# Antibody side chains at a lysine-bearing site on a DUF2000 protein

A loop lysine was the most distinctive residue of this site on the DUF2000 domain-containing protein from Micromonospora sp. HK10. In the starting antibody Fv, it lay among aromatic rings and glutamates of VH.

Target sequence: MRTVIVLNRKLDVGRLLNVAGHLAVGLAAGAPDHGLFDLQTYRDADGDTHPDISAHPVIILKADNSNRIARLRVELSEAGVRSVDFVNTMADGGTARQLLDTAATAAADLEYYGIAFIGERAILDPLTKRFSLFK

Starting Fv: VH: QVQLQQSGAELVRAGSSVKMSCKASGYTFTFYFMNWVKQRPGQGLEWIGYISAYDGNTSYNEKFKGKTTLTVDRSSSTAYMQLRSLTSEDAAVYFCAREGGPYSRGYHEVMDSWGQGTTLTVSS VL: DIQMTQTTSSLSASLGDRVTISCRASQDIMGFLNWYQQKPDGTVKLLIYYTSRLQSGVPSRFSGSGSGTDYSLTISNLEHEDIATYFCQQNFENPQTFGGGTKLEIK

The predicted pose of the binder on its target:
Amino acid sequence: MRTVIVLNRKLDVGRLLNVAGHLAVGLAAGAPDHGLFDLQTYRDADGDTHPDISAHPVIILKADNSNRIARLRVELSEAGVRSVDFVNTMADGGTARQLLDTAATAAADLEYYGIAFIGERAILDPLTKRFSLFK
Amino acid sequence: QVQLQQSGAELVRAGSSVKMSCKASGYTFTFYFMNWVKQRPGQGLEWIGYISAYDGNTSYNEKFKGKTTLTVDRSSSTAYMQLRSLTSEDAAVYFCAREGGPYSRGYHEVMDSWGQGTTLTVSS
Amino acid sequence: DIQMTQTTSSLSASLGDRVTISCRASQDIMGFLNWYQQKPDGTVKLLIYYTSRLQSGVPSRFSGSGSGTDYSLTISNLEHEDIATYFCQQNFENPQTFGGGTKLEIK
């Protein structure tokens, strides 16, 4: 089991971090079974708790552009893998504006910033083999 | 209006380097990517790579990695391409071409405006 | 790398004709296919992006179609100004790649 976040390499670092945060929250909070993430509470030597981080790896990959993320989203859907994506119309303004702008944009005109998903290595590896790690 | 004004024709000796420029006007330079494209006589177009005018992020066609260096000067709205260790294979016309980025309004990842081209000749 | 193939390297037609230029990708590019025009003086401009979206300022006699690996550019009612070389290009993945070009001549 692993969590994968694929990000558009054309974004600057501040936008990449913001998008990854939103994707992680949406993937975890929207999951039908939170047990998928195997959250662990850590205790330090003084007995103080440091909750909660997934025991599963979180792998951050880069995509050359929006178009590769759009293709991956289709492939994930065909494989029955739930995903959360972040598109350009979600990036600026308040939520009300973002909802309106997204509703006004055809699917073909959306620019993908990132996508997140969780699944078994055997299912995910074929879908992600063409993406590389951020250095 | 969007304009990309490229530097003039170059005649350069084999083994040396050349640096050509692409001066942008008519838009917010730092919101866009600048692509570079090679065209040899009687041949098609080859994508060299791009540079972000926002943060300097680059992507190169592997074929040109090590041959080329892309840079920008934001204060003058100018993109640069340096070619090194010139050979006869480098003799071509080189274009700069603007591409929308995450900060451009309604951006599309396409080369929507092109410079006039810079002709490079390499002498023995 | 995705190879783009334009099997017709040159094409001759008469004024007012309708011509179609073909472009094939070595793999599915999901409609991320653009068309450029290079005039005889060497100037290049974008005509069509995302298969069929007409760039601002381009005459409506230009149109694009296709899906998967097979794409085409259609020019209706040819005019003298349409004398040019036409390139397809994919921007689905890096490196971005171009077709070999189709040179259009008017009889």

All structures and binding outcomes described here were computed, not measured. Residues are numbered sequentially along each chain rather than by an antibody scheme. A script chose the swaps, and each design was built on and compared with the best one so far, called the current lead.

## The VH loops and the edge of VL

The first design carried VH Y107S, removing a CDR-H3 ring that rested against target E111 and Y113. Predicted affinity was essentially unchanged, and the starting Fv remained the current lead. The serine made no lasting contact, while the VH P102 backbone gained a hydrogen bond to target Y113. The ring appeared dispensable.

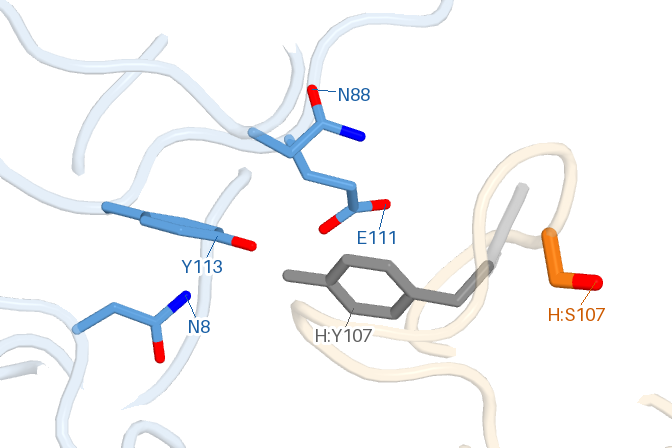
VH Y107S near target N88, E111 and Y113, with the old side chain gray, the new one orange and target residues blue. These views use one predicted model apiece and draw its polar contacts as dashes; the discussion ignores those that don't recur across predictions.

VH Y50F removed the hydroxyl from a CDR-H2 tyrosine that lay against the loop lysine, target K10. The swap was predicted to improve binding and was carried forward. Phenylalanine kept the contact, and VH N57 gained a hydrogen bond to target R9. A plain ring may suit the lysine's hydrocarbon stem without the cost of burying a hydroxyl.

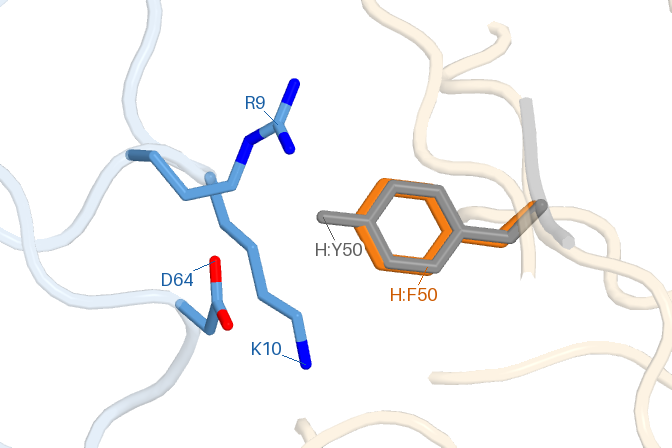
VH Y50F with target R9, K10 and D64.

The next design combined VH H108R, at a histidine hydrogen-bonded to target E111, with VL M30F, at a CDR-L1 methionine touching target R71. Predicted affinity increased, and both swaps entered the current lead. VH R108 only grazed target D109 and E111, while VL F30 lay against target R71. New hydrogen bonds joined VL Y49 to target D109 and VL N91 to target N67. An aromatic face can pair well with arginine, but this design could not separate the two swaps.

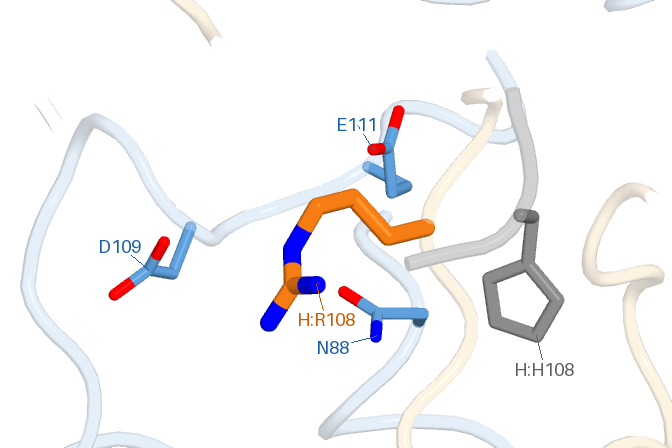
VH H108R with target N88, D109 and E111.

VH E99R and VL R53V together altered two salt-bridging residues: the glutamate had paired with target K10, and the arginine with target D109 while also touching A108. The design scored far below the current lead. It yielded no reliable model of the complex. Placing a positive charge beside the lysine and removing one beside the aspartate were both plausible causes.

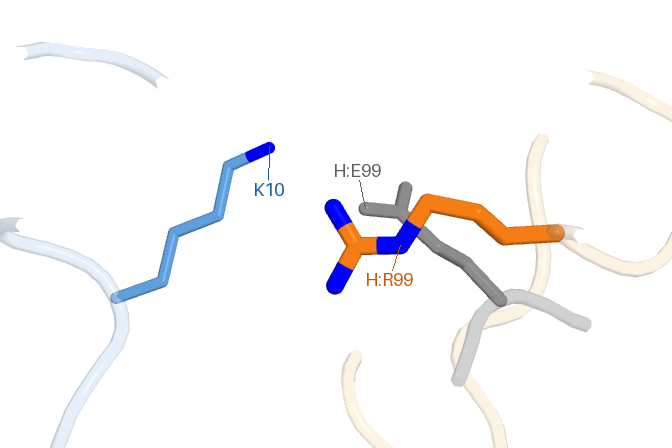
VH E99R with target K10.

In CDR-H2, VH Y54R replaced a ring lying on target D12, and VH N57Q lengthened an asparagine hydrogen-bonded to target R9. The pair was predicted to impair binding. VH R54 formed a salt bridge with target D12, but VH Q57 only brushed target R9 and L11, and VH S59 lost its hydrogen bond to target R9. The new ion pair may not have repaid the lost ring and hydrogen bonds.

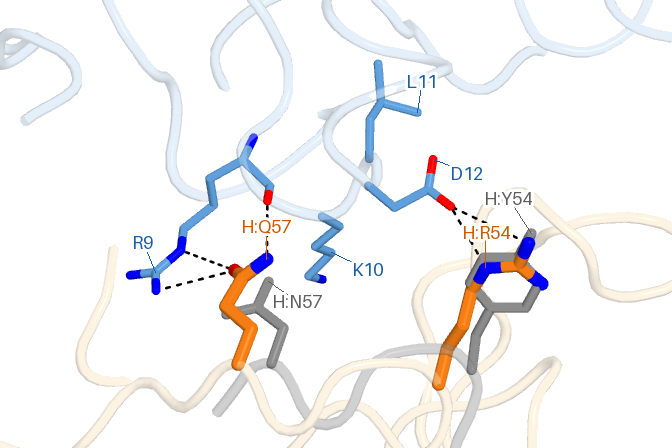
VH N57Q and Y54R with target R9, K10, L11 and D12.

## Charged residues flanking the site

VL F30E put an acid in place of the ring against target R71. This swap was predicted to destabilize the complex severely. The glutamate did form a salt bridge with the arginine, but the hydrogen bonds from VL Y49 to target D109 and from VL N91 to target N67 disappeared. Nonpolar contact probably mattered more here than charge, since an exposed ion pair competes with water.

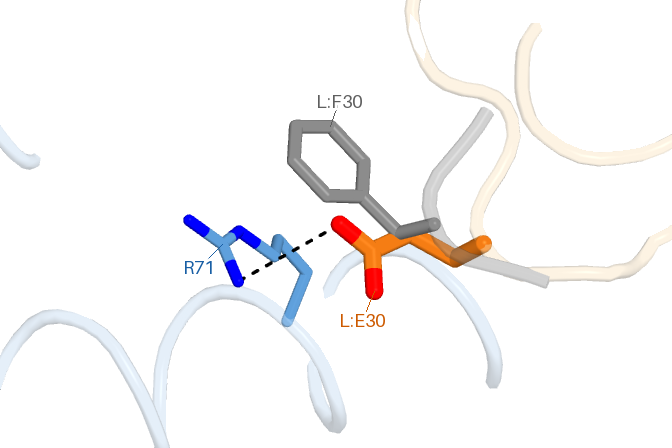
VL F30E with target R71.

VH Y107R revisited the tyrosine that now touched target N88, E111 and Y113. The design scored above the current lead and replaced it. VH R107 formed a salt bridge with target D109, and neighboring VH R108 gained a salt bridge to target E111 and a hydrogen bond to Y113, although a few other CDR-H3 contacts were lost. Because serine had made little difference, the gain probably came from bringing positive charge to this acidic patch rather than from removing the ring.

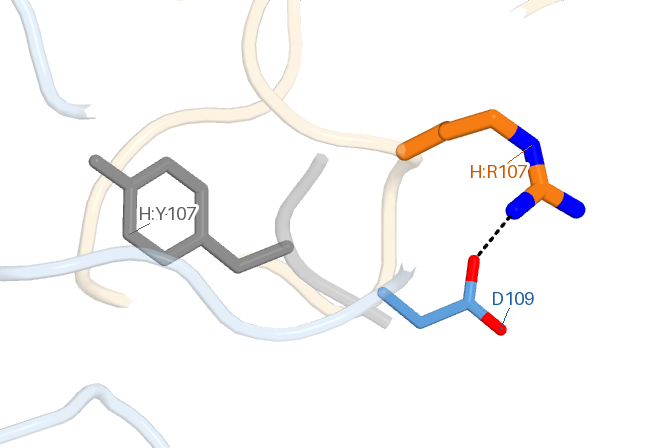
VH Y107R with target D109, the old binder overlaid on the new pose.

VL E93D shortened the CDR-L3 acid paired with target R68. Predicted affinity held about level, and the glutamate was retained. Aspartate made the same salt bridge, suggesting that the flexible arginine accommodated either length.

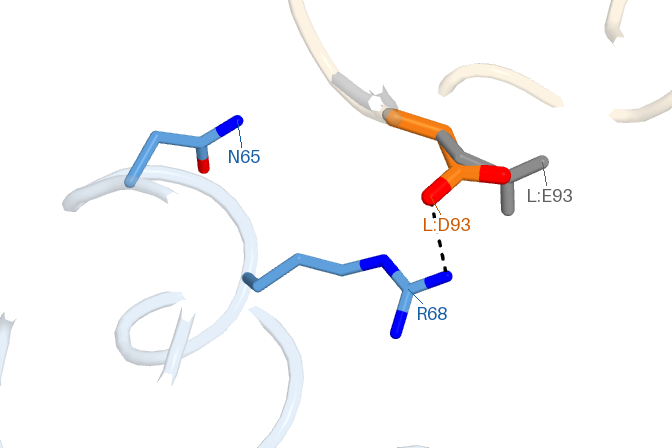
VL E93D with target N65 and R68.

## Around the lysine loop

VH F33V, at a CDR-H1 ring against target K10, was combined with VH Y54R, at the ring against target D12. Predicted affinity decreased sharply. The valine scarcely reached the lysine, and VH R54 again paired with the aspartate. VH R108 lost its polar bonds to target E111 and Y113. Loss of aromatic cover on the loop was a likely cause, though neither swap was tested alone.

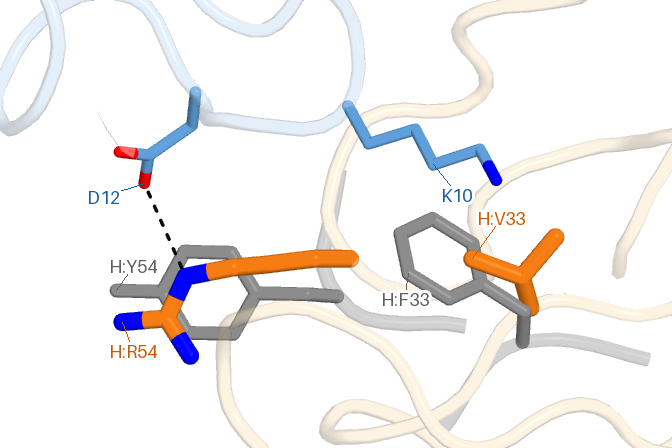
VH Y54R and F33V with target K10 and D12.

VH P102L replaced a CDR-H3 proline that touched target L11 and hydrogen-bonded through its backbone to Y113. The design scored below the current lead. Leucine lay against target Y113 instead, and VH Y103 lost its packing with target D12 and R15. Proline's constrained backbone may have held the loop in a shape that served its neighbors.

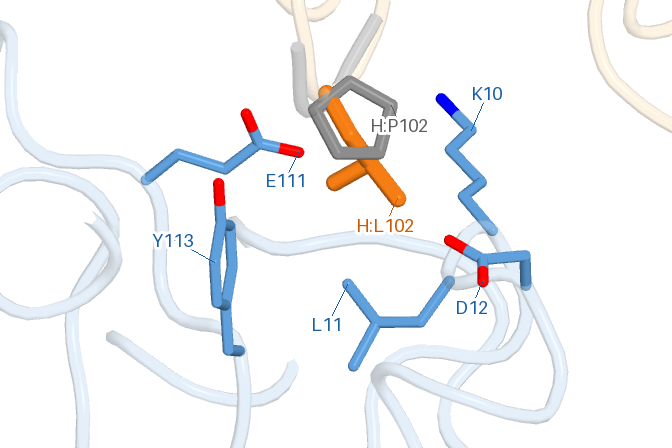
VH P102L with target K10, L11, D12, E111 and Y113.

Another design joined VH F50V, at the ring on target K10, with VL Y49F, at a framework tyrosine hydrogen-bonded to target D109. These swaps were predicted to destabilize the complex. The valine had no persistent target contact, and VL F49, lacking the hydroxyl, hardly met the aspartate. Either loss could have been responsible.

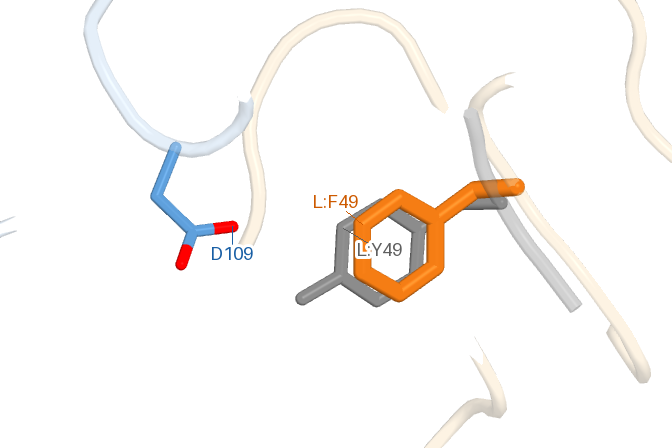
VL Y49F with target D109.

VH F50E changed the same ring, while VH E109W replaced a glutamate that paired with target K10 and hydrogen-bonded to the S66 backbone, close to the like charge of target E111. Together they were predicted to impair binding greatly. VH E50 formed salt bridges with target R9 and K10, and VH W109 lay against target K10, E111 and Y113. The lysine thus still had both kinds of partner, which suggested that their placement mattered.

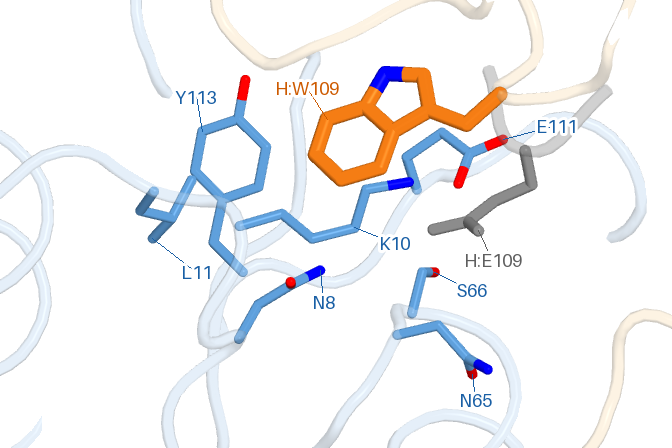
VH E109W with target K10, S66, E111 and Y113.

VH P102G removed the proline contacting target L11 and Y113, and VL F30M restored methionine in place of the ring on target R71. Predicted affinity decreased. Glycine made backbone hydrogen bonds to target E111 and Y113 but lost L11, and VH R108 traded its salt bridge for other hydrogen bonds. Methionine still touched target R71. A looser CDR-H3 would fit the leucine result, although the VL swap may also have contributed.

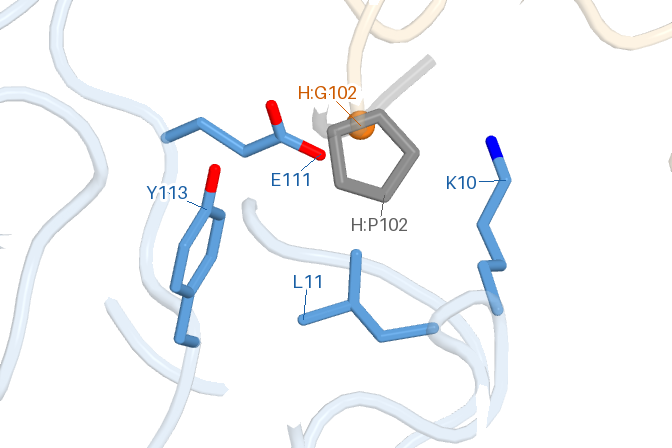
VH P102G with target K10, L11, E111 and Y113.

VH D55E lengthened a CDR-H2 acid resting against target D12. The swap was predicted to impair binding. Glutamate reached the target V13 backbone but brought its charge close to D12, and VH N57 lost its hydrogen bonds to target R9. Repulsion and the disturbed neighbor probably outweighed the new bond.

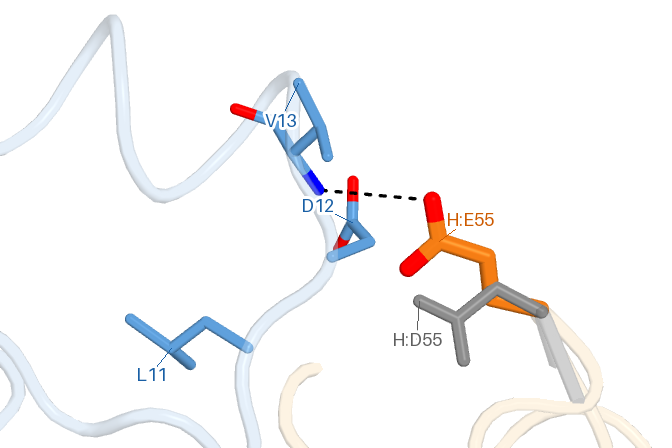
VH D55E with target L11, D12 and V13.

## The target helix and the acidic patch

VL N91Y and E93W put large rings in place of an asparagine hydrogen-bonded to target N67 and the glutamate paired with target R68. The design scored far below the current lead. No dependable binding arrangement emerged, so new contacts could not be assigned. Crowding against the helix and the loss of polar partners were both possible explanations.

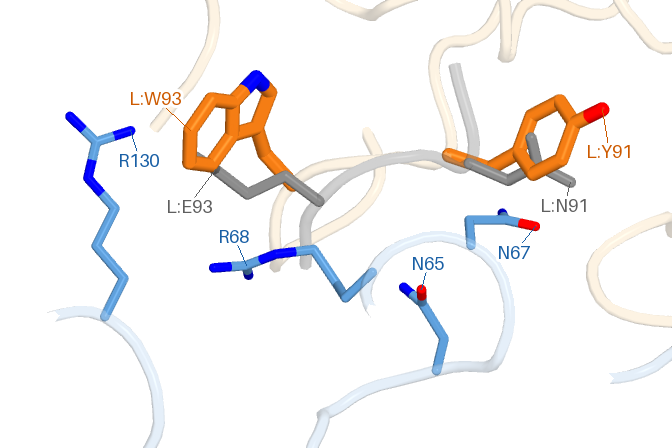
VL N91Y and E93W with target N65, N67, R68 and R130.

VH R108H reverted the arginine bonded to target E111 and Y113, while VL F30E again replaced the ring on target R71. Predicted affinity fell steeply. Histidine touched target E111 and hydrogen-bonded to the L110 backbone. VL E30 paired with target R71, and VL Y49 again lost target D109. The resemblance to VL F30E alone pointed toward that swap.

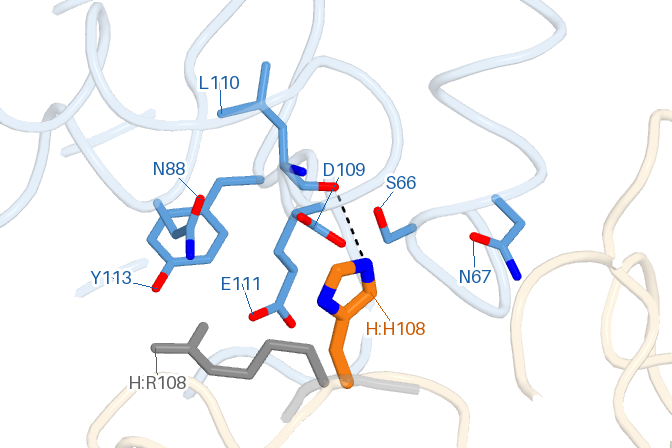
VH R108H with target D109, L110, E111 and Y113.

VH R108H was then made alone, at the same arginine contacting target E111 and Y113. The design scored about the same as the current lead, which was kept. Histidine lay along target D109, L110 and E111 and bonded to the L110 backbone, apparently compensating for the salt bridge. This implicated VL F30E in the preceding drop. It also hinted that VL M30F had supplied the earlier joint gain, although that comparison predated VH R107.

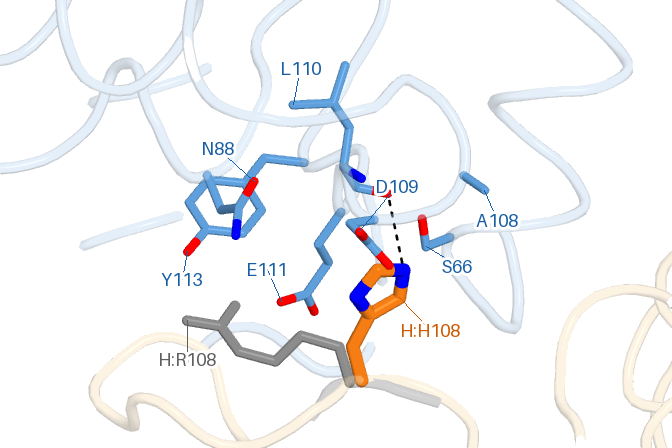
VH R108H with target A108, D109, L110, E111 and Y113.

## The resulting interface

The best design carried VH Y50F, Y107R and H108R with VL M30F. It scored far above the starting Fv, and its interface was modelled with confidence.

Final Fv: VH: QVQLQQSGAELVRAGSSVKMSCKASGYTFTFYFMNWVKQRPGQGLEWIGFISAYDGNTSYNEKFKGKTTLTVDRSSSTAYMQLRSLTSEDAAVYFCAREGGPYSRGRREVMDSWGQGTTLTVSS VL: DIQMTQTTSSLSASLGDRVTISCRASQDIFGFLNWYQQKPDGTVKLLIYYTSRLQSGVPSRFSGSGSGTDYSLTISNLEHEDIATYFCQQNFENPQTFGGGTKLEIK

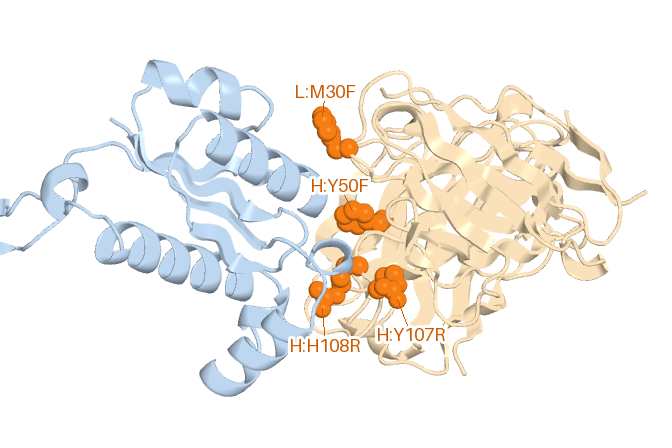
The final complex, with the target pale blue, the Fv pale orange and side chains that differ from the start as orange spheres.

The predictions favored surrounding target K10 with rings at VH 33 and 50, phenylalanine rather than tyrosine at the latter, and glutamates at VH 99 and 109. Along the same loop, they favored keeping VH Y54, the short D55 and N57, and P102. At the acidic patch, arginine was preferred at VH 107, alongside the existing VL Y49 and R53, while VH 108 accepted arginine or histidine. Against the target helix, the preferred set was phenylalanine at VL 30, asparagine at VL 91 and either acid at VL 93. Several of these preferences rested only on paired swaps.

The predictions disfavored an acid at VL 30, leucine at VH 102 and a longer acid at VH 55, as well as designs that shrank the rings around the lysine or put bulky rings at VL 91 and 93. A new salt bridge was no guarantee of higher predicted affinity: it accompanied a gain where it replaced a dispensable ring, but every design that traded a ring for one at VH 50, VH 54 or VL 30 scored lower.